The target is a putative gem-associated protein 6-like protein from Aspidochirotida.

Target sequence: MEPVISHGESQTMNRSSESNQESFTAEQIRAMTPNNLRRFVDKTVCIKCGNNNEEASGIVYTVDPVSTSFVISNFADNQGKKSNLTVIPGHSLRLVTVTGICNEEQKQLLTEAFGNFVNSNKTPISDLESRKAELLQWFAKNRIPAQLAGEHDELIQVTDALFIEPPYQPENCLSRNEIILGKVQSLVKSMPT

Starting minibinder: MKDEKVKNELYKNFKSFLKDFFKQYGVNVNVKFNFDDYSAEELEEYFRKYKYTIVLYFLLWRQ

This is the structural model for those sequences.
Amino acid sequence: MEPVISHGESQTMNRSSESNQESFTAEQIRAMTPNNLRRFVDKTVCIKCGNNNEEASGIVYTVDPVSTSFVISNFADNQGKKSNLTVIPGHSLRLVTVTGICNEEQKQLLTEAFGNFVNSNKTPISDLESRKAELLQWFAKNRIPAQLAGEHDELIQVTDALFIEPPYQPENCLSRNEIILGKVQSLVKSMPT
Amino acid sequence: MKDEKVKNELYKNFKSFLKDFFKQYGVNVNVKFNFDDYSAEELEEYFRKYKYTIVLYFLLWRQ
């Protein structure tokens, strides 16, 4: 017996089909293009994660297309004073079920809760890009070969022996060669700020 | 044994990174990650590769 079909005629007769709908496995999610992943934004979802049928539900605020990690918002607190997000790293996803679309009021709440980041005079991302560029110039001044690496140019590769990860501090240098590690860490520490 | 201690420390550091980042914008963050099936090496590589992309796309992607 089919429970409820509401065939989108929409007006007043919505015998809406609460059940739902599209479910996506972890394999399907990882195969999606960034544009397809973007279509989850502003949808309501129920995500099963981990091996014990753990669940998280909320409105998809964003999806990181590199890791396929979902960032979802839950407004269970009606007074709305706290802004809460749940990050579900992509390798924990088992099933994503789209349960609906957030309404305009919820969209406005998301914008009010999280939209002010863009108006900040100081964003962490722009600071990181500046530091990355400064470090590359610093290595060039010191005649040290360095180049960008990683799928999104987020790493600095110094020769073939060392990588520097964001936020590009001395402790973010990674190398199995302790002599090179120490020398590069010292060089990073010596950069004028 | 020692692996398990290392995995728990890696996860703790990953959660702290996300919480500290989002806290500067007034946002509480919960993380739901099951890492039982990961070796310590796999987990370290995962967090190293992805912690910054998550925060980058939080700031830029929603648009």
């Amino acid at each position: 017996m089919e429970p409820v079909i509401s065939h989108g005629e929409s007006q007043t007769m919505n015998r809406s089909s609460e059940s739902n709908q599209e479910s996506f496995t972890a394999e399907q999610i990882r195969a999606m293009t960034p544009n397809n992943l973007r279509r989850f934004v502003d949808k309501t979802v129920c995500i099963k994660c981990g091996n014990n049928n753990e669940e998280a539900s909320g409105i998809v605020y964003t999806v990181d297309p590199v890791s396929t990690s979902f960032v979802i918002s839950n407004f269970a607190d009606n007074q709305g004073k706290k802004s809460n997000l749940t990050v579900i790293p992509g390798h924990s996803l088992r099933l994503v079920t789209v349960t609906g679309i957030c309404n305009e009021e919820q969209k406005q709440l998301l914008t009010e809760a999280f939209g002010n980041f863009v108006n900040s005079n100081k964003t962490p991302i722009s600071d990181l890009e500046s530091r990355k560029a400064e470090l590359l110039q610093w290595f060039a001044k010191n005649r040290i070969p360095a180049q960008l690496a990683g799928e999104h140019d987020e790493l600095i590769q110094v020769t073939d022996a060392l990588f520097i990860e964001p936020p590009y501090q001395p402790e973010n240098c990674l190398s199995r060669n302790e002599i090179i590690l120490g020398k590069v860490q010292s060089l990073v520490k010596s950069m004028p700020t | 044994m020692k692996d398990e201690k290392v995995k728990n420390e890696l996860y703790k550091n990953f959660k702290s990174f996300l919480k500290d980042f989002f806290k500067q914008y007034g946002v509480n963050v919960n993380v739901k990650f099951n890492f039982d099936d990961y070796s310590a090496e796999e987990l370290e590589e995962y967090f190293r590769k992805y912690k910054y992309t998550i925060v980058l796309y939080f700031l830029l992607w929603r648009q």

Every structure and binding effect described here is predicted by computation, not measured.

## Mutant 1

The combination of p.Leu18Lys, p.Val29Leu and p.Leu59Ala is computed to be unfavorable. In the starting design, binder Leu18 rests against target Val87, while binder Val29 grazes target Leu85 and Val87, and binder Leu59 grazes target Phe117. The mutant cannot be placed reliably on the target. A charged lysine beside a hydrophobic patch is one plausible cause.

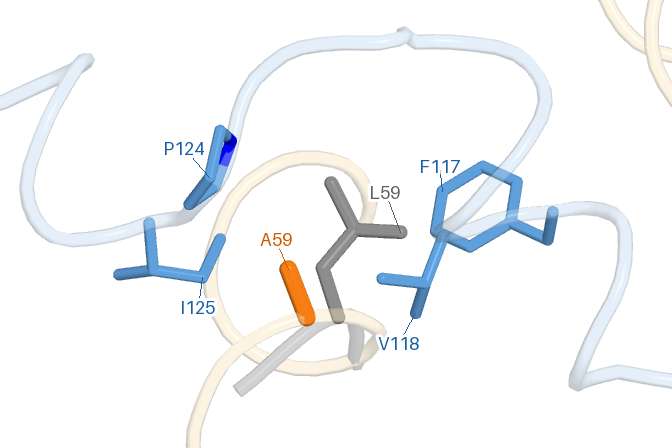
Close-up of p.Leu59Ala, with the old side chain in gray, the new one in orange, and target Phe117, Val118, Pro124 and Ile125 in blue. Each close-up shows one of several predicted models, with close polar atoms joined by dashes; a bond that most other predictions lack is treated as absent in the text.

## Mutant 2

With p.Val29Ile, p.Tyr46Thr and p.Arg48His, the design ranks lower than the current lead, still the starting sequence. Binder Tyr46 lies against target Pro89 and His91 and hydrogen-bonds to the Gly90 backbone; the shorter threonine keeps only His91. Binder Ile29 settles against target Leu85, but binder Leu18 loses target Val87. Neither side chain at binder position 48 engages the target steadily.

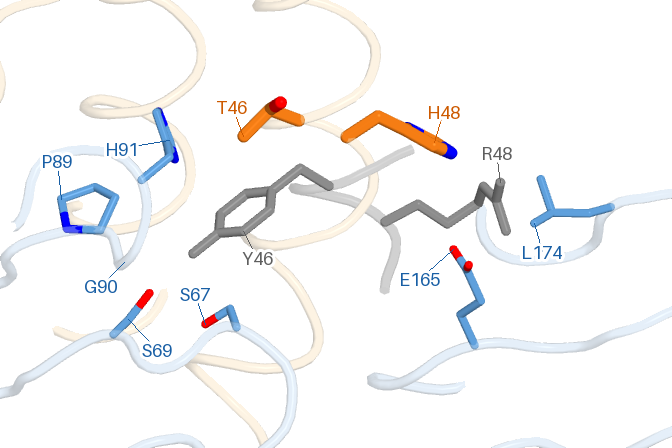
Close-up of p.Tyr46Thr and p.Arg48His with target Ser67, Ser69, Pro89, Gly90, His91, Glu165 and Leu174.

## Mutant 3

Introducing p.Val29Trp, p.Phe33Val and p.Tyr52Phe is predicted to diminish binding, and no trustworthy complex emerges. In the current lead, binder Phe33 covers target Pro89, His91 and Ser92, whereas binder Tyr52 has no lasting contact. Valine offers less surface than that ring, and tryptophan may crowd the binder's loop at position 29.

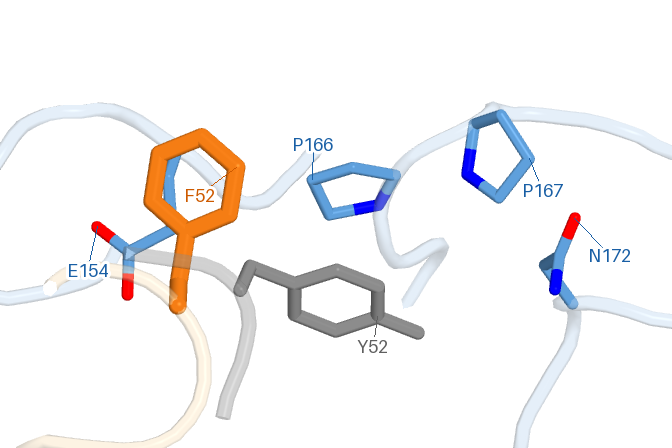
Close-up of p.Tyr52Phe with target Glu154, Pro166, Pro167 and Asn172.

## Mutant 4

Together, p.Phe22Leu, p.Asp37Glu and p.Phe58Leu give a predicted loss. Both replaced binder phenylalanines touch target Leu85, and binder Phe58 also reaches target Tyr61 and Phe117; binder Asp37 only brushes target Asn51. The mutant's placement is uncertain, but shrinking both rings at once may leave their shared hydrophobic patch underfilled.

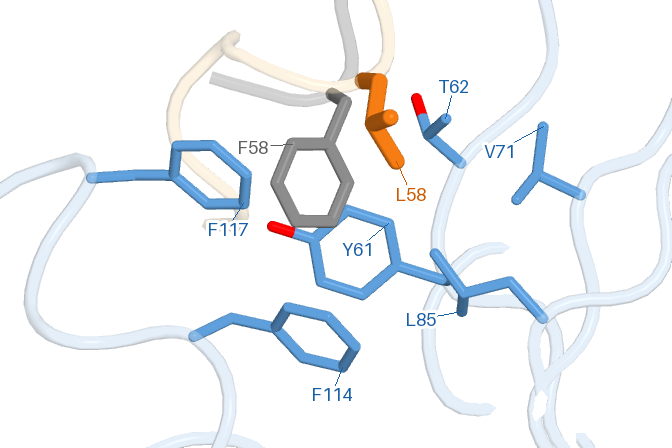
Close-up of p.Phe58Leu with target Tyr61, Thr62, Val71, Leu85, Phe114 and Phe117.

## Mutant 5

The mutations p.Asn30Glu, p.Arg48Glu and p.Leu56Ile leave predicted binding about unchanged, so the current lead stays. Binder Glu30 keeps the strand's hydrogen bonds to target Leu85 and Val87, which use backbone atoms and so can survive a side-chain swap. Binder Glu48 stays clear of the interface. Binder Ile56 meets target Ile125, Leu128 and Pro166, where leucine only skims Ile125, yet no net benefit appears.

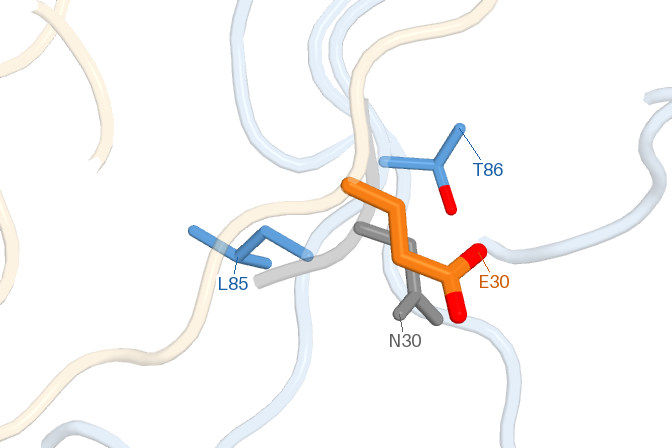
Close-up of p.Asn30Glu with target Leu85 and Thr86.

## Mutant 6

A mutant carrying p.Phe21Leu, p.Gly26Ala and p.Val31Ile ranks lower and finds no dependable binding position. Of the original binder residues, only Val31 holds a steady contact, with target Pro89, so the interface explains little. Glycine permits backbone angles that alanine disfavors, which could matter in the loop after the binder's first helix.

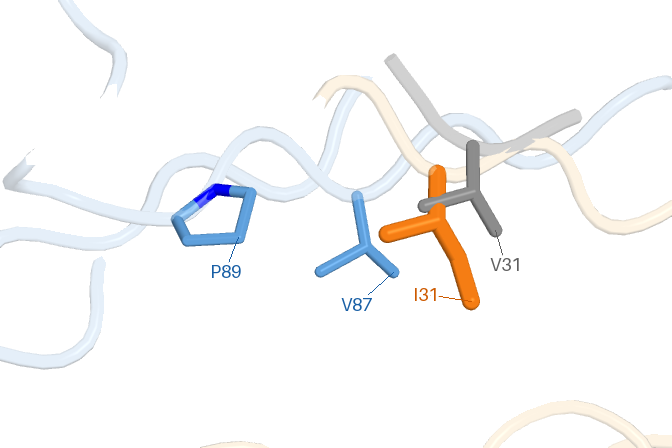
Close-up of p.Val31Ile with target Val87 and Pro89.

## Mutant 7

For p.Phe21Gln, p.Lys32Arg and p.Phe33Arg, the predicted effect is roughly neutral, and none is kept. Binder Arg32 retains the backbone bond to target Val87 and trades lysine's contacts with target Cys49, Ala56 and Thr86 for Ile88 and a salt bridge to Glu54. Binder Arg33 gives up the phenylalanine's contacts, and Gln21 adds none. Gains and losses may cancel.

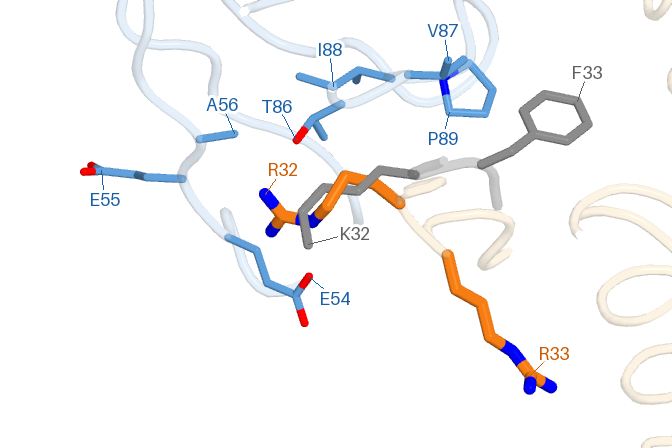
Close-up of p.Lys32Arg and p.Phe33Arg with target Glu54, Glu55, Ala56, Thr86, Val87, Ile88 and Pro89.

## Mutant 8

Pairing p.Asn28Asp with p.Tyr50Leu is computed to be unfavorable, and the modelled complex is unreliable. Binder Asn28 hydrogen-bonds to target Asn84 and pairs with the backbone of target Ser83 and Leu85, while binder Tyr50 leans on target Val66 and Ser67. Aspartate lacks asparagine's side-chain hydrogen-bond donor, and leucine lacks tyrosine's reach; either could contribute.

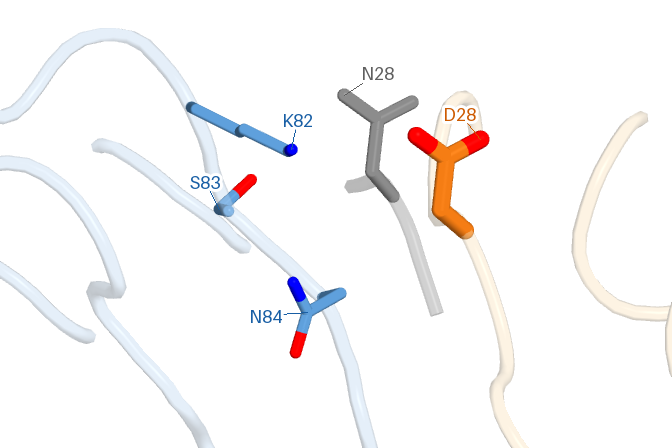
Close-up of p.Asn28Asp with target Lys82, Ser83 and Asn84.

## Mutant 9

A predicted loss follows p.Val31Ala and p.Ile54Glu, with no convincing placement for the mutant. Binder Ile54, in the second helix, sits against target Asp64, Ser69 and Val87. Glutamate there would bring a negative charge close to that aspartate, probably a poor match. Alanine also trims the binder side chain that meets target Pro89.

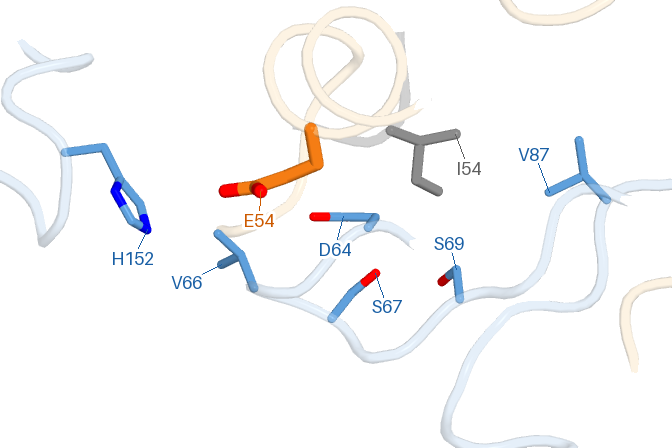
Close-up of p.Ile54Glu, laid onto the earlier design's pose, with target Asp64, Val66, Ser67, Ser69, Val87 and His152.

## Mutant 10

With p.Tyr46Ser and p.Arg48Phe, the design ranks about level with the current lead, which is retained. Binder Ser46 keeps only a faint touch on target His91, and Phe48 makes no stable contact. Binder Tyr38 and Tyr57 gain hydrogen bonds to target His91 and Thr62, respectively, perhaps compensating. Tyrosine at 46 thus seems dispensable here, so its removal alone may not explain mutant 2.

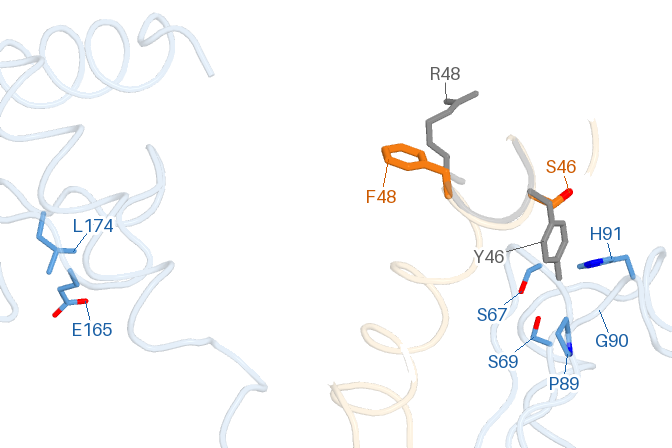
Close-up of p.Tyr46Ser and p.Arg48Phe with target Ser67, Ser69, Pro89, Gly90, His91, Glu165 and Leu174.

## Mutant 11

Combining p.Ser16Asp, p.Tyr25Phe and p.Gln63Asn is predicted to boost binding, and this mutant becomes the current lead. The binder repositions, and its Phe25 meets target Phe114 as well as the Phe117 that tyrosine touches. Dropping the hydroxyl may suit this aromatic patch, though the mutation is not tested alone. Binder position 16 stays out of contact, and position 63 moves its glancing touch from target Arg38 to Val118.

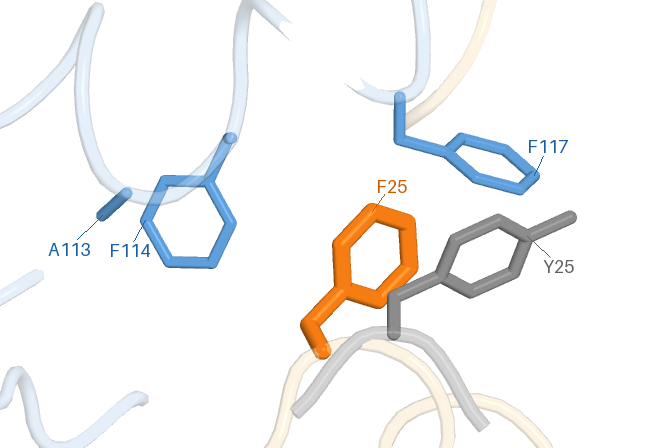
Close-up of p.Tyr25Phe, with the old binder laid onto the new pose, and target Ala113, Phe114 and Phe117.

## Mutant 12

The set p.Asn30Asp, p.Asn34Ile and p.Phe58Leu yields a predicted gain, and all three carry forward. The binder's strand slides along the target's: binder Asp30 now pairs with target Ser83 and Leu85 instead of Leu85 and Val87, and forms a salt bridge with target Lys82. Binder Ile34 gives up asparagine's hydrogen bond to target Asn51, nestles against target Cys49, Thr86 and Ile88, and takes over the backbone bond to Val87.

Binder Leu58 keeps target Tyr61 and Val71 and adds Thr62, but releases Leu85 and Phe114. Binder Phe22 gains target Phe114 and Phe117, suggesting that leucine at 58 works when this ring remains, unlike in mutant 4.

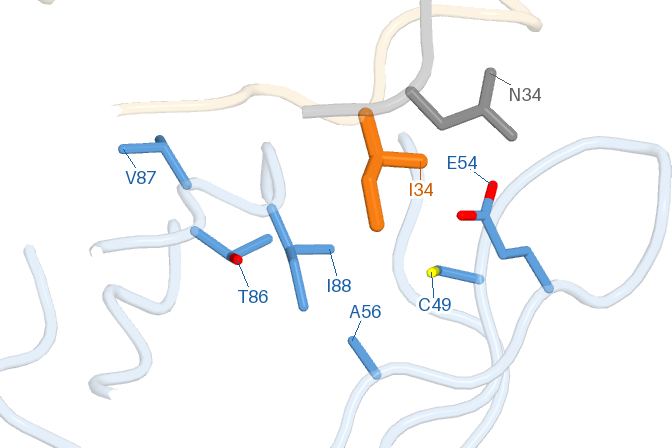
Close-up of p.Asn34Ile, with the old binder laid onto the new pose, and target Cys49, Glu54, Ala56, Thr86, Val87 and Ile88.

## Mutant 13

Adding p.Val29Ser, p.Ile34Trp and p.Thr53Tyr brings a large predicted loss. The binder shifts, and its polar Ser29 abandons valine's contacts with target Leu85 and Phe114. Binder Trp34 hydrogen-bonds to target Glu54 but loses target Thr86, Ile88 and the backbone bond to Val87, perhaps because it is too bulky. Binder Tyr53 forfeits threonine's hydrogen bond to target Asp64.

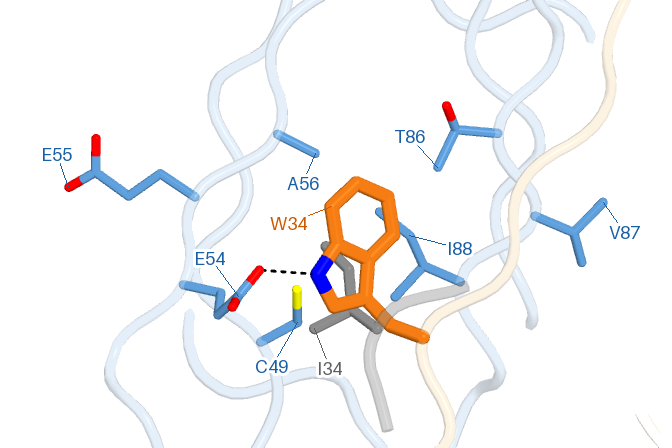
Close-up of p.Ile34Trp with target Cys49, Glu54, Glu55, Ala56, Thr86, Val87 and Ile88.

## Mutant 14

The mutant with p.Phe35Pro, p.Asp37Thr and p.Tyr52Arg ranks far lower than the current lead. Binder Arg52 adds a salt bridge to target Glu165, which the tyrosine already touches. However, binder position 35 moves from target Pro89 to His91, and Thr37 loses aspartate's hydrogen bond to target Ser92. As the binder moves, its Phe21 leaves target Phe117 and its Phe22 leaves target Leu85 and Phe114, losses that plausibly outweigh the new charge pair.

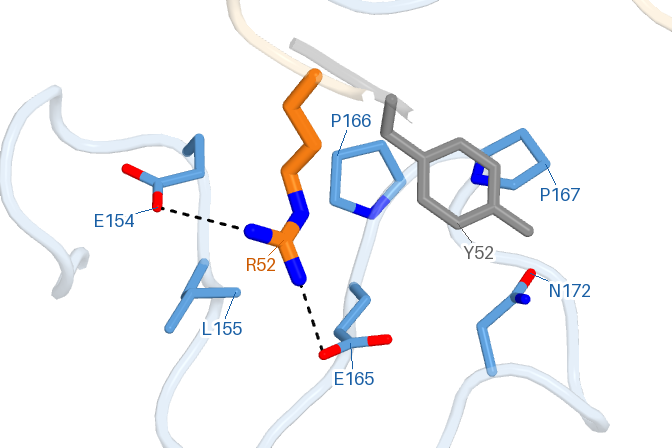
Close-up of p.Tyr52Arg with target Glu154, Leu155, Glu165, Pro166, Pro167 and Asn172.

## Mutant 15

Jointly, p.Ile54Trp, p.Leu60Met and p.Arg62Gln are computed to be strongly unfavorable. Binder Arg62 forms a salt bridge with target Asp42 and a hydrogen bond to the Tyr61 backbone; shorter, neutral glutamine keeps neither. Binder Met60 exchanges target Ile125 for Pro124, and binder Trp54 exchanges target Asp64 for Ser69 and Val87. Binder Thr53 and Trp61 also lose contacts, suggesting a less well seated second helix.

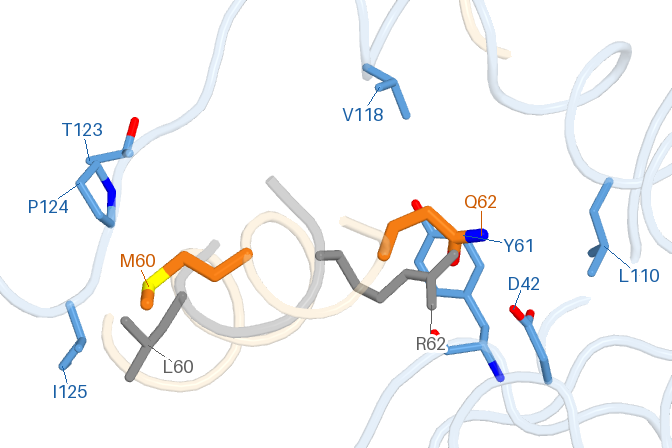
Close-up of p.Arg62Gln and p.Leu60Met with target Asp42, Tyr61, Leu110, Val118, Thr123, Pro124 and Ile125.

## Mutant 16

Predicted binding diminishes with p.Val27Leu, p.Tyr52Leu and p.Leu58Trp. Binder Leu27 touches target Ala113 in place of Phe114 and Phe117, and binder Leu52 leaves target Glu165. Binder Trp58 hydrogen-bonds to target Tyr61 and reaches Phe114, but binder Phe21 and Phe22 lose target Phe117. The larger ring may disturb the surrounding aromatic cluster.

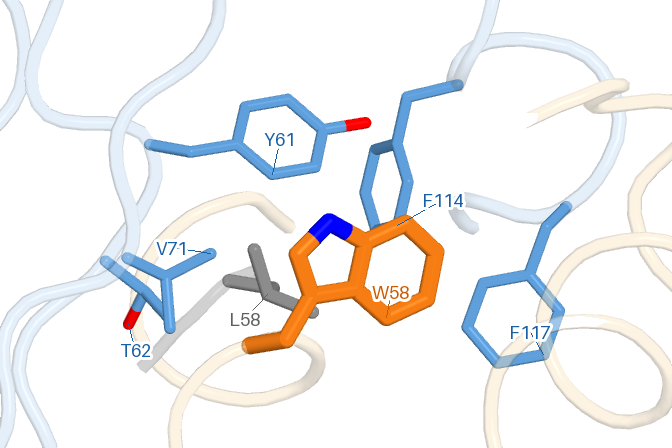
Close-up of p.Leu58Trp with target Tyr61, Thr62, Val71, Phe114 and Phe117.

## Mutant 17

The reversion p.Leu58Phe, together with p.Leu60Thr, is predicted to diminish binding sharply. Binder Phe58 adds target Leu85 and Phe117 to leucine's contacts, yet binder Phe21 loses target Phe117 and binder Phe22 loses target Phe114. In this arrangement, the rings may compete for space. Binder Thr60 keeps target Ile125 and adds Pro124, but is smaller and more polar than leucine and could share the blame.

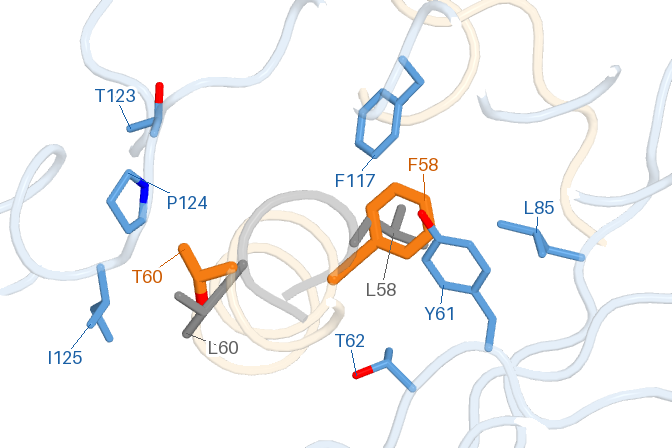
Close-up of p.Leu58Phe and p.Leu60Thr with target Tyr61, Thr62, Leu85, Phe117, Thr123, Pro124 and Ile125.

## Mutant 18

The pair p.Asn8Glu and p.Phe33Leu is computed to be favorable, and both are kept. Binder position 8 remains off the interface, while Leu33 touches target Val87 just as phenylalanine does. Binder Phe35 now also reaches target Val87, and binder Tyr52 and Asn63 gain hydrogen bonds to target Glu165 and the Phe117 backbone, respectively. The smaller leucine may let its neighbors settle, though the gain cannot be assigned to either mutation.

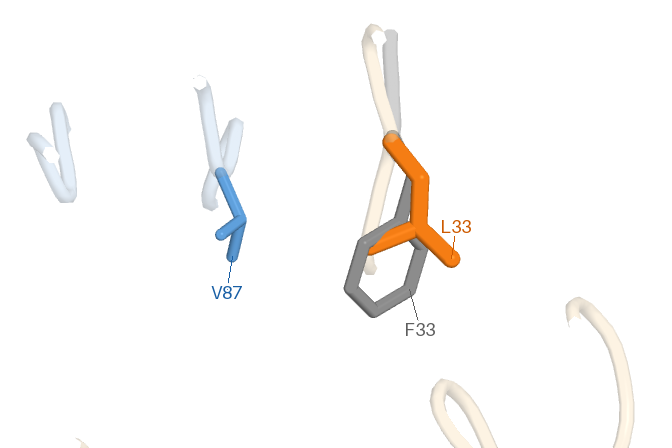
Close-up of p.Phe33Leu with target Val87.

## What the target wants

Mutant 18 is the best design overall. It ranks far higher than the start, and its interface is predicted with confidence.

Final minibinder: MKDEKVKEELYKNFKDFLKDFFKQFGVNVDVKLIFDDYSAEELEEYFRKYKYTIVLYLLLWRN

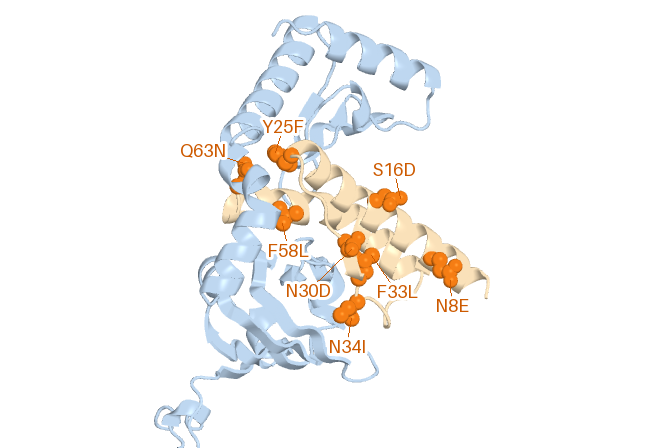
The whole final complex, with the target in pale blue, the binder in pale orange, and side chains that differ from the start as orange spheres.

The predictions favor a binder strand paired with the backbone of target Ser83, Leu85 and Val87. Along it, they favor binder Asp30 opposite target Lys82, leucine at 33 against target Val87, and isoleucine at 34 against target Cys49, Thr86 and Ile88.

The hydrophobic patch of target Leu85, Phe114 and Phe117 is best served in these models by binder phenylalanines at 21, 22 and 25 and valines at 27 and 29. Nearby, leucine at binder position 58 appears to leave those rings room.

On the binder's second helix, the favored polar contacts are Tyr52 with target Glu165, Thr53 with target Asp64, and Arg62 with target Asp42. Binder Ile54, Leu60 and Trp61 supply nonpolar surface against target Asp64, Ile125 and the Leu37 and Pro65 region, respectively.

The predictions argue against tryptophan at binder positions 34, 54 and 58, glutamate at 54, and replacing Val29, Leu60 or Arg62, although every such mutation is tested only alongside others. They give no reason to pursue a new contact at the expense of the strand pairing or the aromatic cluster.